Fitting a nanobody to a luciferase domain-containing protein

How do you cover a protein surface where oily side chains lie among charged ones? Burying the oily groups pays, but taking water away from a charge costs energy unless a new partner replaces it. That is the problem posed by this site, built from strands, loops and a stretch of helix on a luciferase domain-containing protein from unclassified Candidatus Rokubacteria. Every structure here is computed, and every effect on binding comes from a model's assessment of the interface rather than from measurement.

The target, possibly one domain of the full protein: MAARLNEALGGWSGVRITPMFGRWGYFVGETLFACFPLKEKERDLWIRLSTDDQARALRGGRIRPHRRFARRGWVELDVEAPEDVSRALAWLRRAHALASRTARIDEHKEA

The starting nanobody: QVQLQESGGGLVQAGGSLTLSCAVSGLTSRNYAAGWFRQAPGKEREFVAAIDTFLGLTYYTDSVKGRFTISRDNAKNTVFLQMNSLKPEDTAVYYCAAVSFRSLGDTTAAETYNYWGQGTQVTVSS

This is the structural model for those sequences.
């Protein structure tokens, strides 16, 4: 499943994909917006969302608050099959948009 | 000018404990990863542990899991390696290393890290 996630996200604007801390990390600039286990037996995708998006994601019942970082906007969902990737992409696009806004704000502050 | 300065190395008996510190200064990135590598005489430098400054994620090589703990002081840009239940095979020069999140690659690869300390000797006697 990691290979499918990496292929899907690899073309997104500004995305860098790298192994970190036993996980694939998905970045825009300095901002980590998602990560997924390197080990095939593990399946929990972590996604960083805005407060409003997090609340919406959690109402659906398939997504859970992150075990440690929920207060910082993180959620978890299991990705075990190709259809799980398709469902995750909607939330990953929102996470990517949030991360991209942060990067653009930082550039303007430096200008 | 990024500088990493290790302290806390020394001689300790097997089964003992030691805490290494690494002061990180001059790194302007908001988020970075820091870690410890070690090199015993005649051996290649090997990954020990790493931590990030964003979520506090940690990662350890198998031989130190349960015995070593990496941590950081959020206010002081200082990274610690608490080493418990030390064994003679832990004897090495320990190096602190760091890299910004902008440049972060494989956290276990020495090539990922752009900044290095000069090293501190840890010697574990039997």
């Amino acid at each position: 499943m990691a290979a499918r996630l990496n292929e899907a996200l690899g073309g997104w604007s500004g995305v860098r994909i790298t192994p970190m801390f036993g996980r694939w990390g998905y970045f825009v600039g300095e901002t980590l917006f998602a990560c997924f286990p390197l080990k095939e037996k593990e399946r929990d995708l972590w996604i960083r969302l805005s407060t409003d998006d997090q609340a919406r994601a959690l109402r659906g019942g398939r997504i859970r608050p992150h075990r440690r970082f929920a207060r910082r906007g993180w959620v978890e969902l299991d990705v075990e099959a190709p259809e799980d990737v398709s469902r995750a992409l909607a939330w990953l696009r929102r996470a990517h948009a949030l991360a991209s806004r942060t990067a653009r704000i930082d550039e303007h502050k430096e200008a | 000018q990024v500088q990493l300065q290790e302290s806390g190395g020394g001689l300790v008996q097997a089964g003992g404990s030691l805490t290494l510190s690494c002061a990180v200064s001059g790194l302007t990135s908001r988020n970075y990863a820091a870690g410890w590598f070690r090199q015993a005489p005649g051996k290649e430098r090997e990954f020990v542990a790493a931590i990030d400054t964003f979520l506090g994620l940690t990662y350890y090589t198998d031989s130190v899991k349960g015995r070593f703990t990496i941590s950081r002081d959020n206010a002081k840009n200082t990274v610690f390696l608490q080493m418990n239940s030390l064994k003679p095979e832990d004897t090495a020069v320990y190096y602190c290393a760091a890299v910004s999140f902008r440049s972060l690659g494989d956290t276990t690869a020495a090539e990922t890290y752009n900044y290095w300390g000069q090293g501190t000797q840890v010697t574990v006697s039997s």

Residues are numbered sequentially along each chain, without an antibody numbering scheme. At the start, the binder's CDR2 loop lies against the target's Phe21, Leu32, Trp46, Phe69 and Trp74, while CDR3 runs past the target's Arg16, Pro19 and Met20. Each round edits the working design, the best so far, and is judged against it.

Problem 1. In CDR2, binder Phe54 rests on target Leu32, Arg48 and Trp74, and binder Leu55 on target Phe69 and Trp74. Does F54Y with L55Q improve binding, or is it a liability?

Solution. It is predicted to be a large liability, and the variant cannot be placed reliably. Both edits add polarity against a mostly oily patch, though this round cannot apportion the damage.

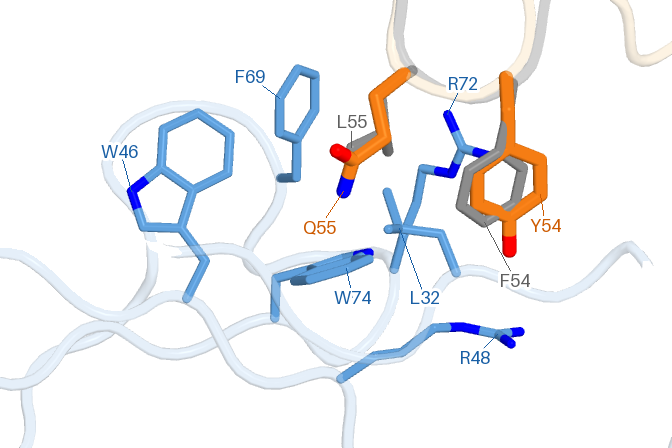
F54Y and L55Q are laid onto the earlier pose near target Leu32, Phe69 and Trp74, with old side chains gray, new ones orange and target residues blue. The close-ups each come from a single predicted structure, whose polar contacts are dashed; the description keeps to bonds found in a majority of the models.

Problem 2. Binder Tyr59 in CDR2 covers target Phe21 and Gly22. Binder Thr107 in CDR3 touches target Met20 and Phe21 and hydrogen-bonds to the Phe21 backbone. What is your call on Y59H with T107W: keep, cut or indifferent?

Solution. Cut; predicted binding worsens greatly. His59 finds no lasting contact, and Trp107 meets target Phe21 without the hydrogen bond. CDR2 contacts shift, and binder Phe101 loses its backbone bond to target Arg16, suggesting a widely disturbed fit.

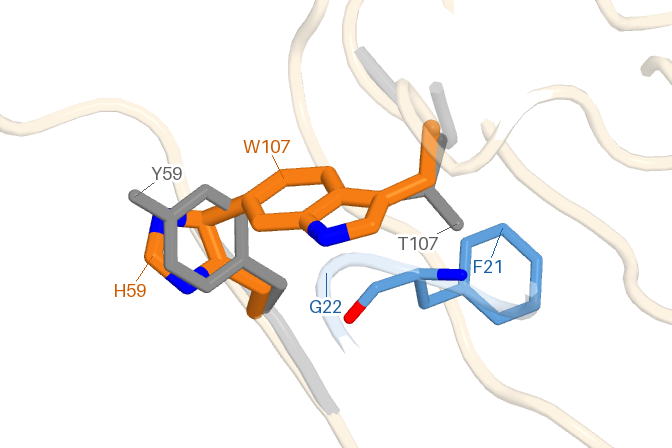
T107W and Y59H appear near target Phe21 and Gly22, with the old binder laid onto the new pose.

Problem 3. Binder Ser29 in CDR1 grazes target Glu30. Binder Leu55 lies on target Phe69 and Trp74, and its CDR2 neighbor Leu57 on target Phe21, Trp46 and Phe69. Does a variant with S29F, L55F and L57F outperform the working design?

Solution. No, it underperforms badly in the prediction. Phe29 has no stable partner. Phe57 extends to target Met20 and Leu32, while Phe55 takes up target Leu32, Arg48 and Trp74, and binder Phe54 loses Leu32 and Trp74. The added rings seem to compete for occupied space.

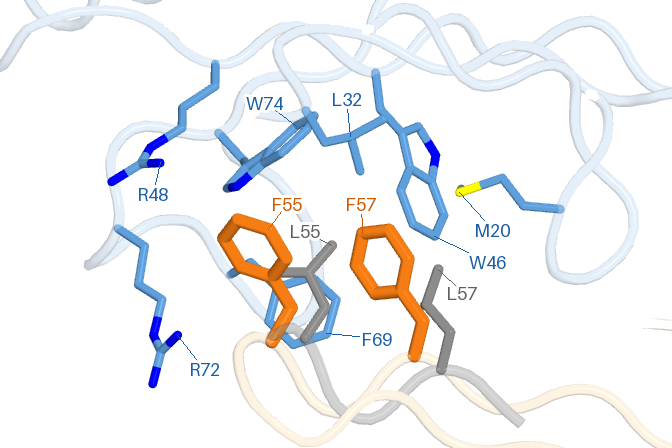
L57F and L55F are shown among target Met20, Leu32, Trp46, Phe69 and Trp74.

Problem 4. Binder Thr58 in CDR2 only brushes target Phe21, against which binder Tyr59 sits. Would T58N with Y59P count as affinity maturation?

Solution. No, predicted affinity erodes severely, and no dependable pose emerges. Proline restricts the backbone and removes its amide hydrogen, which may distort this end of CDR2, although Asn58 could contribute.

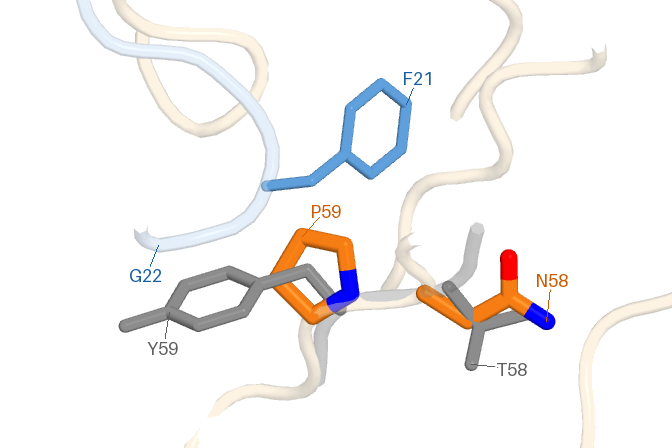
Y59P and T58N are laid onto the earlier pose beside target Phe21 and Gly22.

Problem 5. Binder Ile51 in CDR2 has only marginal contact with target Phe21, while binder Tyr59 covers Phe21 and Gly22. Do I51T and Y59R help binding, or are they a liability?

Solution. They are a predicted liability. Thr51 stays marginal and Arg59 still reaches Phe21, but binder Ala33 and Ala50 lose that ring, and binder Phe54 loses target Trp74. Either edit may have loosened the pocket around Phe21.

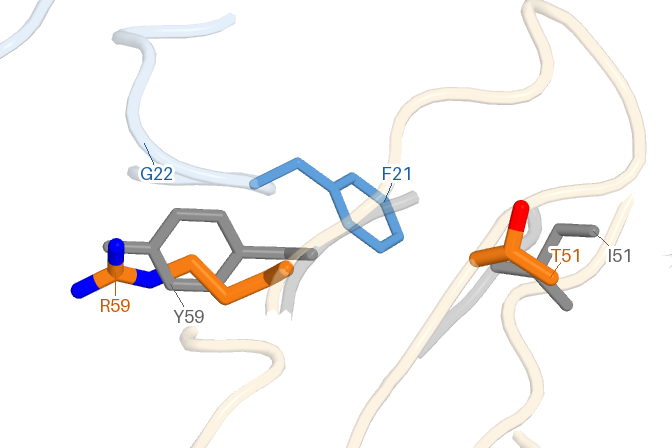
Y59R and I51T are shown with target Phe21 and Gly22.

Problem 6. T58S alone removes a methyl group from binder Thr58, at the fringe of target Phe21. Keep, cut or indifferent?

Solution. Cut; modelled binding worsens. Ser58 brushes Phe21 just as before, so the contacts do not explain the loss. Threonine's branched side chain may help hold the local backbone in shape.

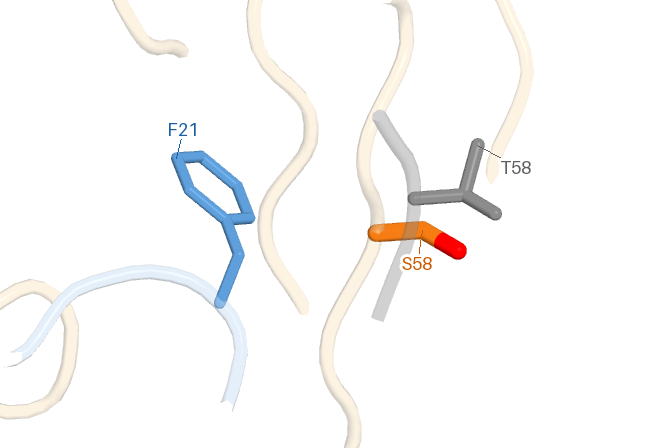
T58S is shown beside target Phe21.

Problem 7. Binder Leu55 leans on target Phe69 and Trp74, and binder Gly105 in CDR3 skims target Thr18 and Pro19. Is it fair to say that L55E with G105Y beats the working design?

Solution. No, it is predicted to fall far behind, and its position on the target is uncertain. A carboxylate against aromatic rings could be costly, as could a large ring where glycine stood.

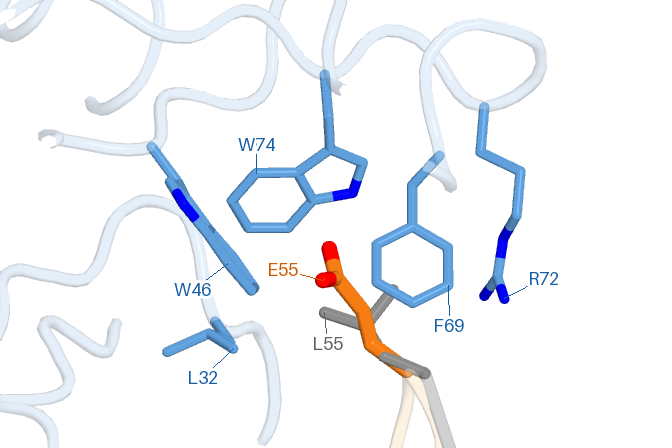
L55E is laid onto the earlier pose near target Trp46, Phe69 and Trp74.

Problem 8. Binder Phe54 spans target Leu32, Arg48 and Trp74, with a backbone hydrogen bond to target Arg72. Would F54L mature affinity?

Solution. No, it erodes predicted affinity. Leu54 retains Leu32 and the backbone bond but gives up Arg48 and Trp74. Being oily is apparently insufficient here without the reach of a ring.

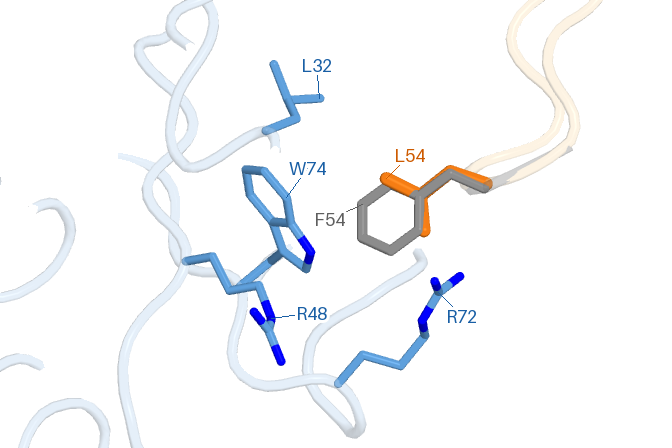
F54L is shown with target Leu32, Arg48, Arg72 and Trp74.

Problem 9. Binder Leu57 nestles among target Phe21, Trp46 and Phe69. Is L57W a gain for binding or a liability?

Solution. It is a large liability in the model. Trp57 keeps Phe21 and Trp46 and adds target Met20 and Arg23, but loses Phe69. The indole probably fits poorly in a space that suits leucine, even though it touches more.

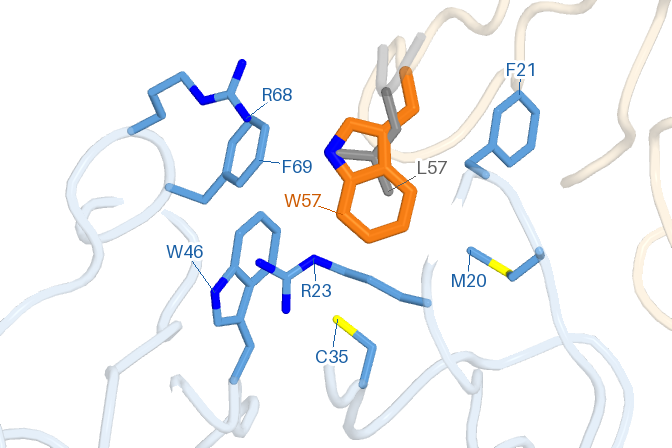
L57W is shown among target Met20, Phe21, Arg23, Trp46 and Phe69.

Problem 10. Binder Asp106 in CDR3 rests against target Pro19, and binder Phe54 against target Leu32, Arg48 and Trp74. What is the call on F54L with D106F?

Solution. Cut; predicted binding drops sharply, with no trustworthy pose. F54L alone does less harm, so replacing the small, charged Asp106 with an oily ring probably adds to the damage.

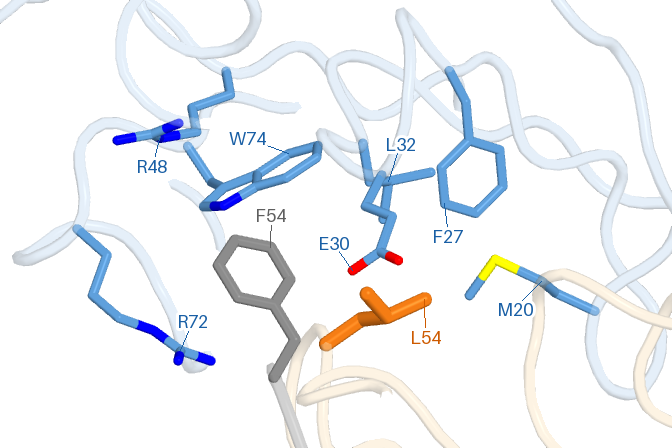
F54L is shown near target Leu32, Arg48 and Trp74.

Problem 11. Binder Leu55 contacts target Phe69 and Trp74, and binder Tyr59 contacts target Phe21 and Gly22. Does L55N with Y59I outperform the working design?

Solution. No, it is predicted to do far worse, and the model cannot settle on a placement. Every variant with a polar residue at 55 has fared this way, suggesting a need for an oily side chain, though each carries a second edit.

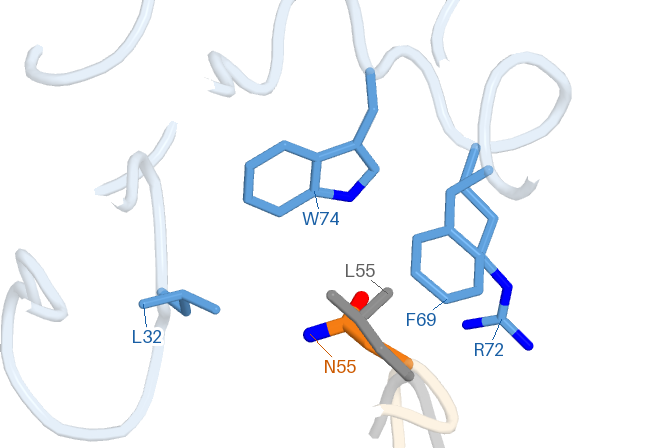
L55N is shown near target Leu32, Phe69 and Trp74.

Problem 12. Binder Leu57 has target Phe21, Trp46 and Phe69 around it. Would L57E be an affinity-maturing edit?

Solution. No, expected affinity falls steeply, and the pose becomes unreliable. This single edit would put a charge among aromatic rings, probably stripping away its water with little in return.

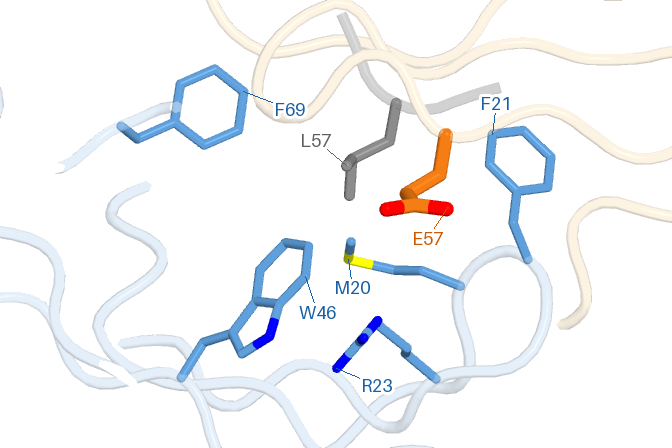
L57E is shown near target Phe21, Trp46 and Phe69.

Problem 13. Binder Tyr59 lies across target Phe21 and Gly22. Does Y59M improve binding, or is it a liability?

Solution. It improves predicted binding, and Y59M enters the working design. Met59 keeps only Phe21, while binder Asp106 stops packing against target Pro19 and binder Thr107 against target Met20. These losses do not explain the gain. Perhaps a flexible, unbranched, uncharged chain fits the ring better than the other residues tried here.

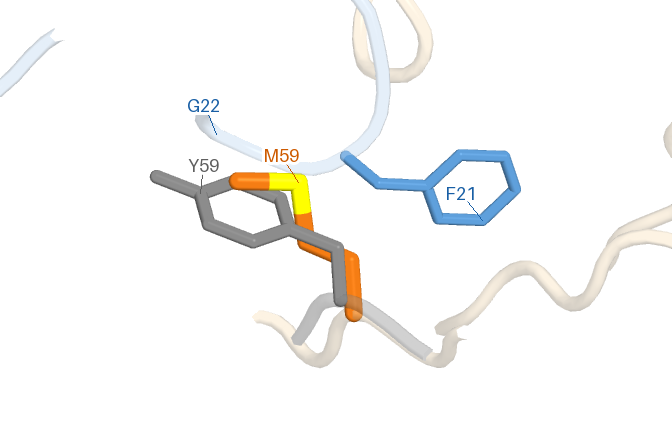
Y59M is shown beside target Phe21 and Gly22.

Problem 14. Binder Leu55 still sits on target Phe69 and Trp74. Keep, cut or indifferent on L55M?

Solution. Cut; computed binding worsens. Met55 keeps both partners and adds target Trp46, but binder Leu57 loses Phe69, and binder Arg30 in CDR1 loses a backbone hydrogen bond to target Glu30. The longer chain may intrude on Leu57.

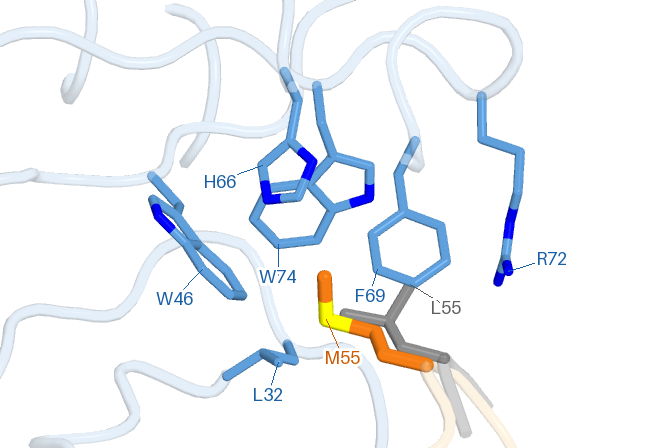
L55M is shown among target Trp46, Phe69 and Trp74.

Problem 15. Binder Phe54 touches target Leu32, Arg48 and Trp74, sharing the last with binder Leu55. Does F54Y with L55M outperform the working design?

Solution. No, predicted performance is on par, and neither edit is adopted. Met55 again reaches target Trp46 while binder Leu57 loses target Phe69. Tyr54 leaves Leu32 and Arg48, lies against target Arg72 and Trp74, and gains a hydrogen bond to Trp74. Since L55M alone is harmful, the tyrosine appears to offset its cost.

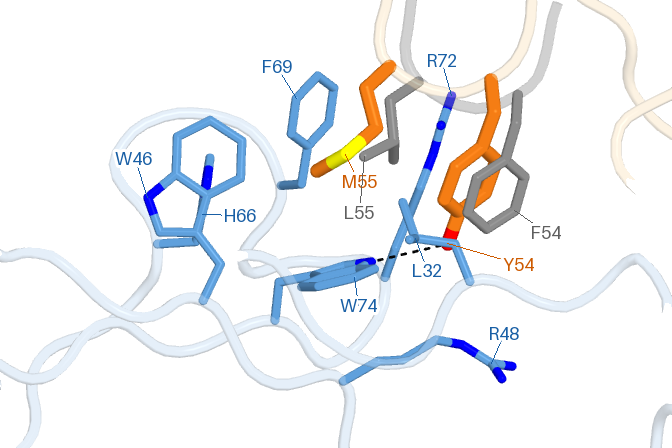
L55M and F54Y are shown with target Trp46, Phe69, Arg72 and Trp74.

Problem 16. Binder Asn31 in CDR1 makes a backbone hydrogen bond with target Glu30. Binder Phe54 covers target Leu32, Arg48 and Trp74, and binder Leu104 in CDR3 touches target Met20, with a backbone bond to target Arg16. Would N31H, F54Y and L104I together mature affinity?

Solution. Yes, predicted affinity rises, and all three carry forward. His31 merely grazes Glu30. Tyr54 again hydrogen-bonds to Trp74 and keeps its backbone bond to target Arg72, while Ile104 retains leucine's contacts and adds target Phe27. Tyr54 and Ile104 are plausible contributors, but this round isolates neither.

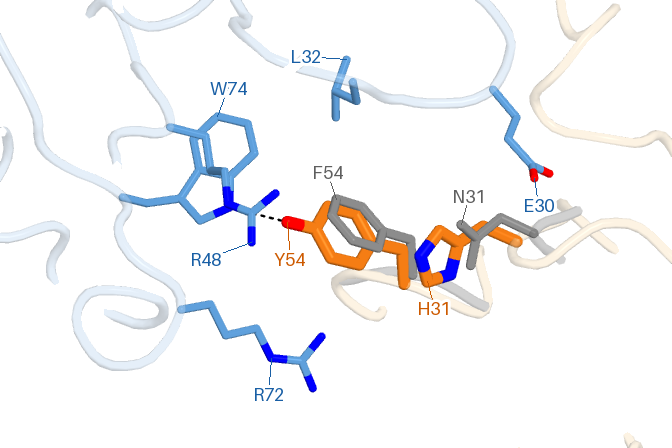
F54Y and N31H are shown with target Glu30, Arg72 and Trp74.

Problem 17. Binder Gly105 skims target Thr18, Pro19 and Met20, and binder Asp106 now shares a backbone-to-backbone hydrogen bond with Pro19. Do G105S and D106E improve binding, or are they a liability?

Solution. They improve modelled binding, and both join the working design. Ser105 and Glu106 reproduce the old contacts, and binder Arg102 even loses a salt bridge to target Glu110, so the contacts leave the gain unexplained. Serine might steady the loop without adding much bulk.

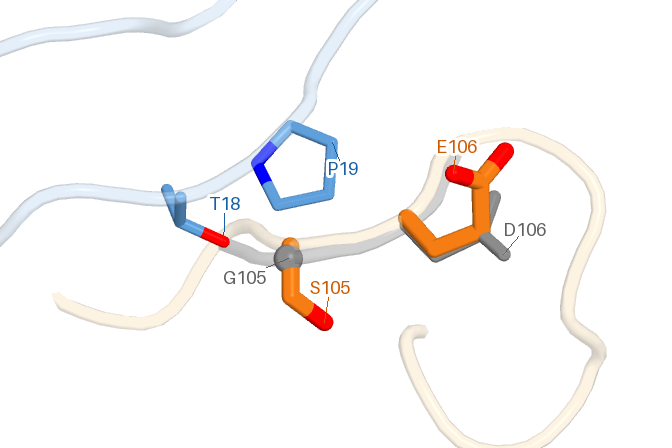
G105S and D106E are shown beside target Thr18 and Pro19.

Problem 18. Binder Ile51 lightly touches target Phe21, and binder Arg102 in CDR3 makes a backbone hydrogen bond with target Arg16. What is your call on I51P with R102L?

Solution. Cut; predicted binding is far worse, and no convincing pose remains. Proline may disrupt the start of CDR2, or leucine may suit the charged surroundings of position 102 poorly.

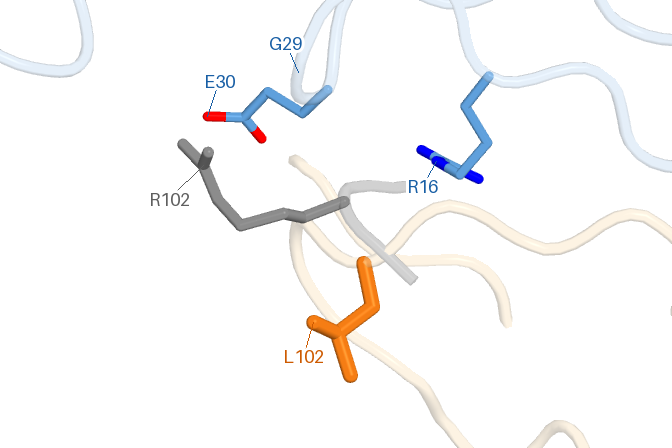
R102L is laid onto the earlier pose near target Arg16, Gly29 and Glu30.

The best design comes from round 17 and carries N31H, F54Y, Y59M, L104I, G105S and D106E. It is predicted to bind far better than the start, with a confidently modelled interface.

The final sequence: QVQLQESGGGLVQAGGSLTLSCAVSGLTSRHYAAGWFRQAPGKEREFVAAIDTYLGLTMYTDSVKGRFTISRDNAKNTVFLQMNSLKPEDTAVYYCAAVSFRSISETTAAETYNYWGQGTQVTVSS

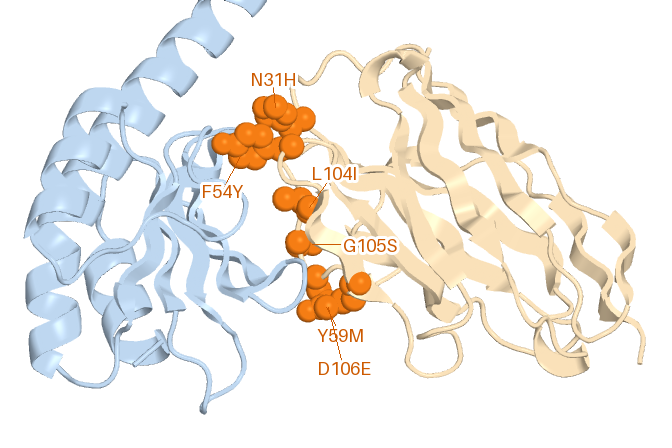
The final complex shows the target in pale blue, the binder in pale orange and the side chains that differ from the start as orange spheres.

What does this target want? The predictions favor a binder that surrounds target Phe21 with Ala33, Ala50, Asp52, Leu57, Met59 and Thr107, the last also hydrogen-bonding to its backbone. They favor leucine at binder positions 55 and 57, against the patch formed by target Trp46, Phe69 and Trp74, and an aromatic ring at 54, where tyrosine can hydrogen-bond to Trp74. Threonine is preferred to serine at 58.

In CDR3, the favored arrangement has binder Phe101, Arg102 and Ile104 making backbone hydrogen bonds to target Arg16, with Phe101 and Ile104 against target Phe27. A small residue at 105 and an acidic one at 106 suit the stretch beside target Pro19. At the edge, binder Arg30 forms a salt bridge with the target's Asp106, while the binder's framework Arg72 lies near the target's own Arg72, an untested pairing of like charges.

The predictions disfavor charge or extra bulk at 57 and, with less certainty because the edits came in groups, polar residues at 55, prolines in CDR2 and large rings at 105 through 107. Overall, they favor a close fit over simply touching more of the target.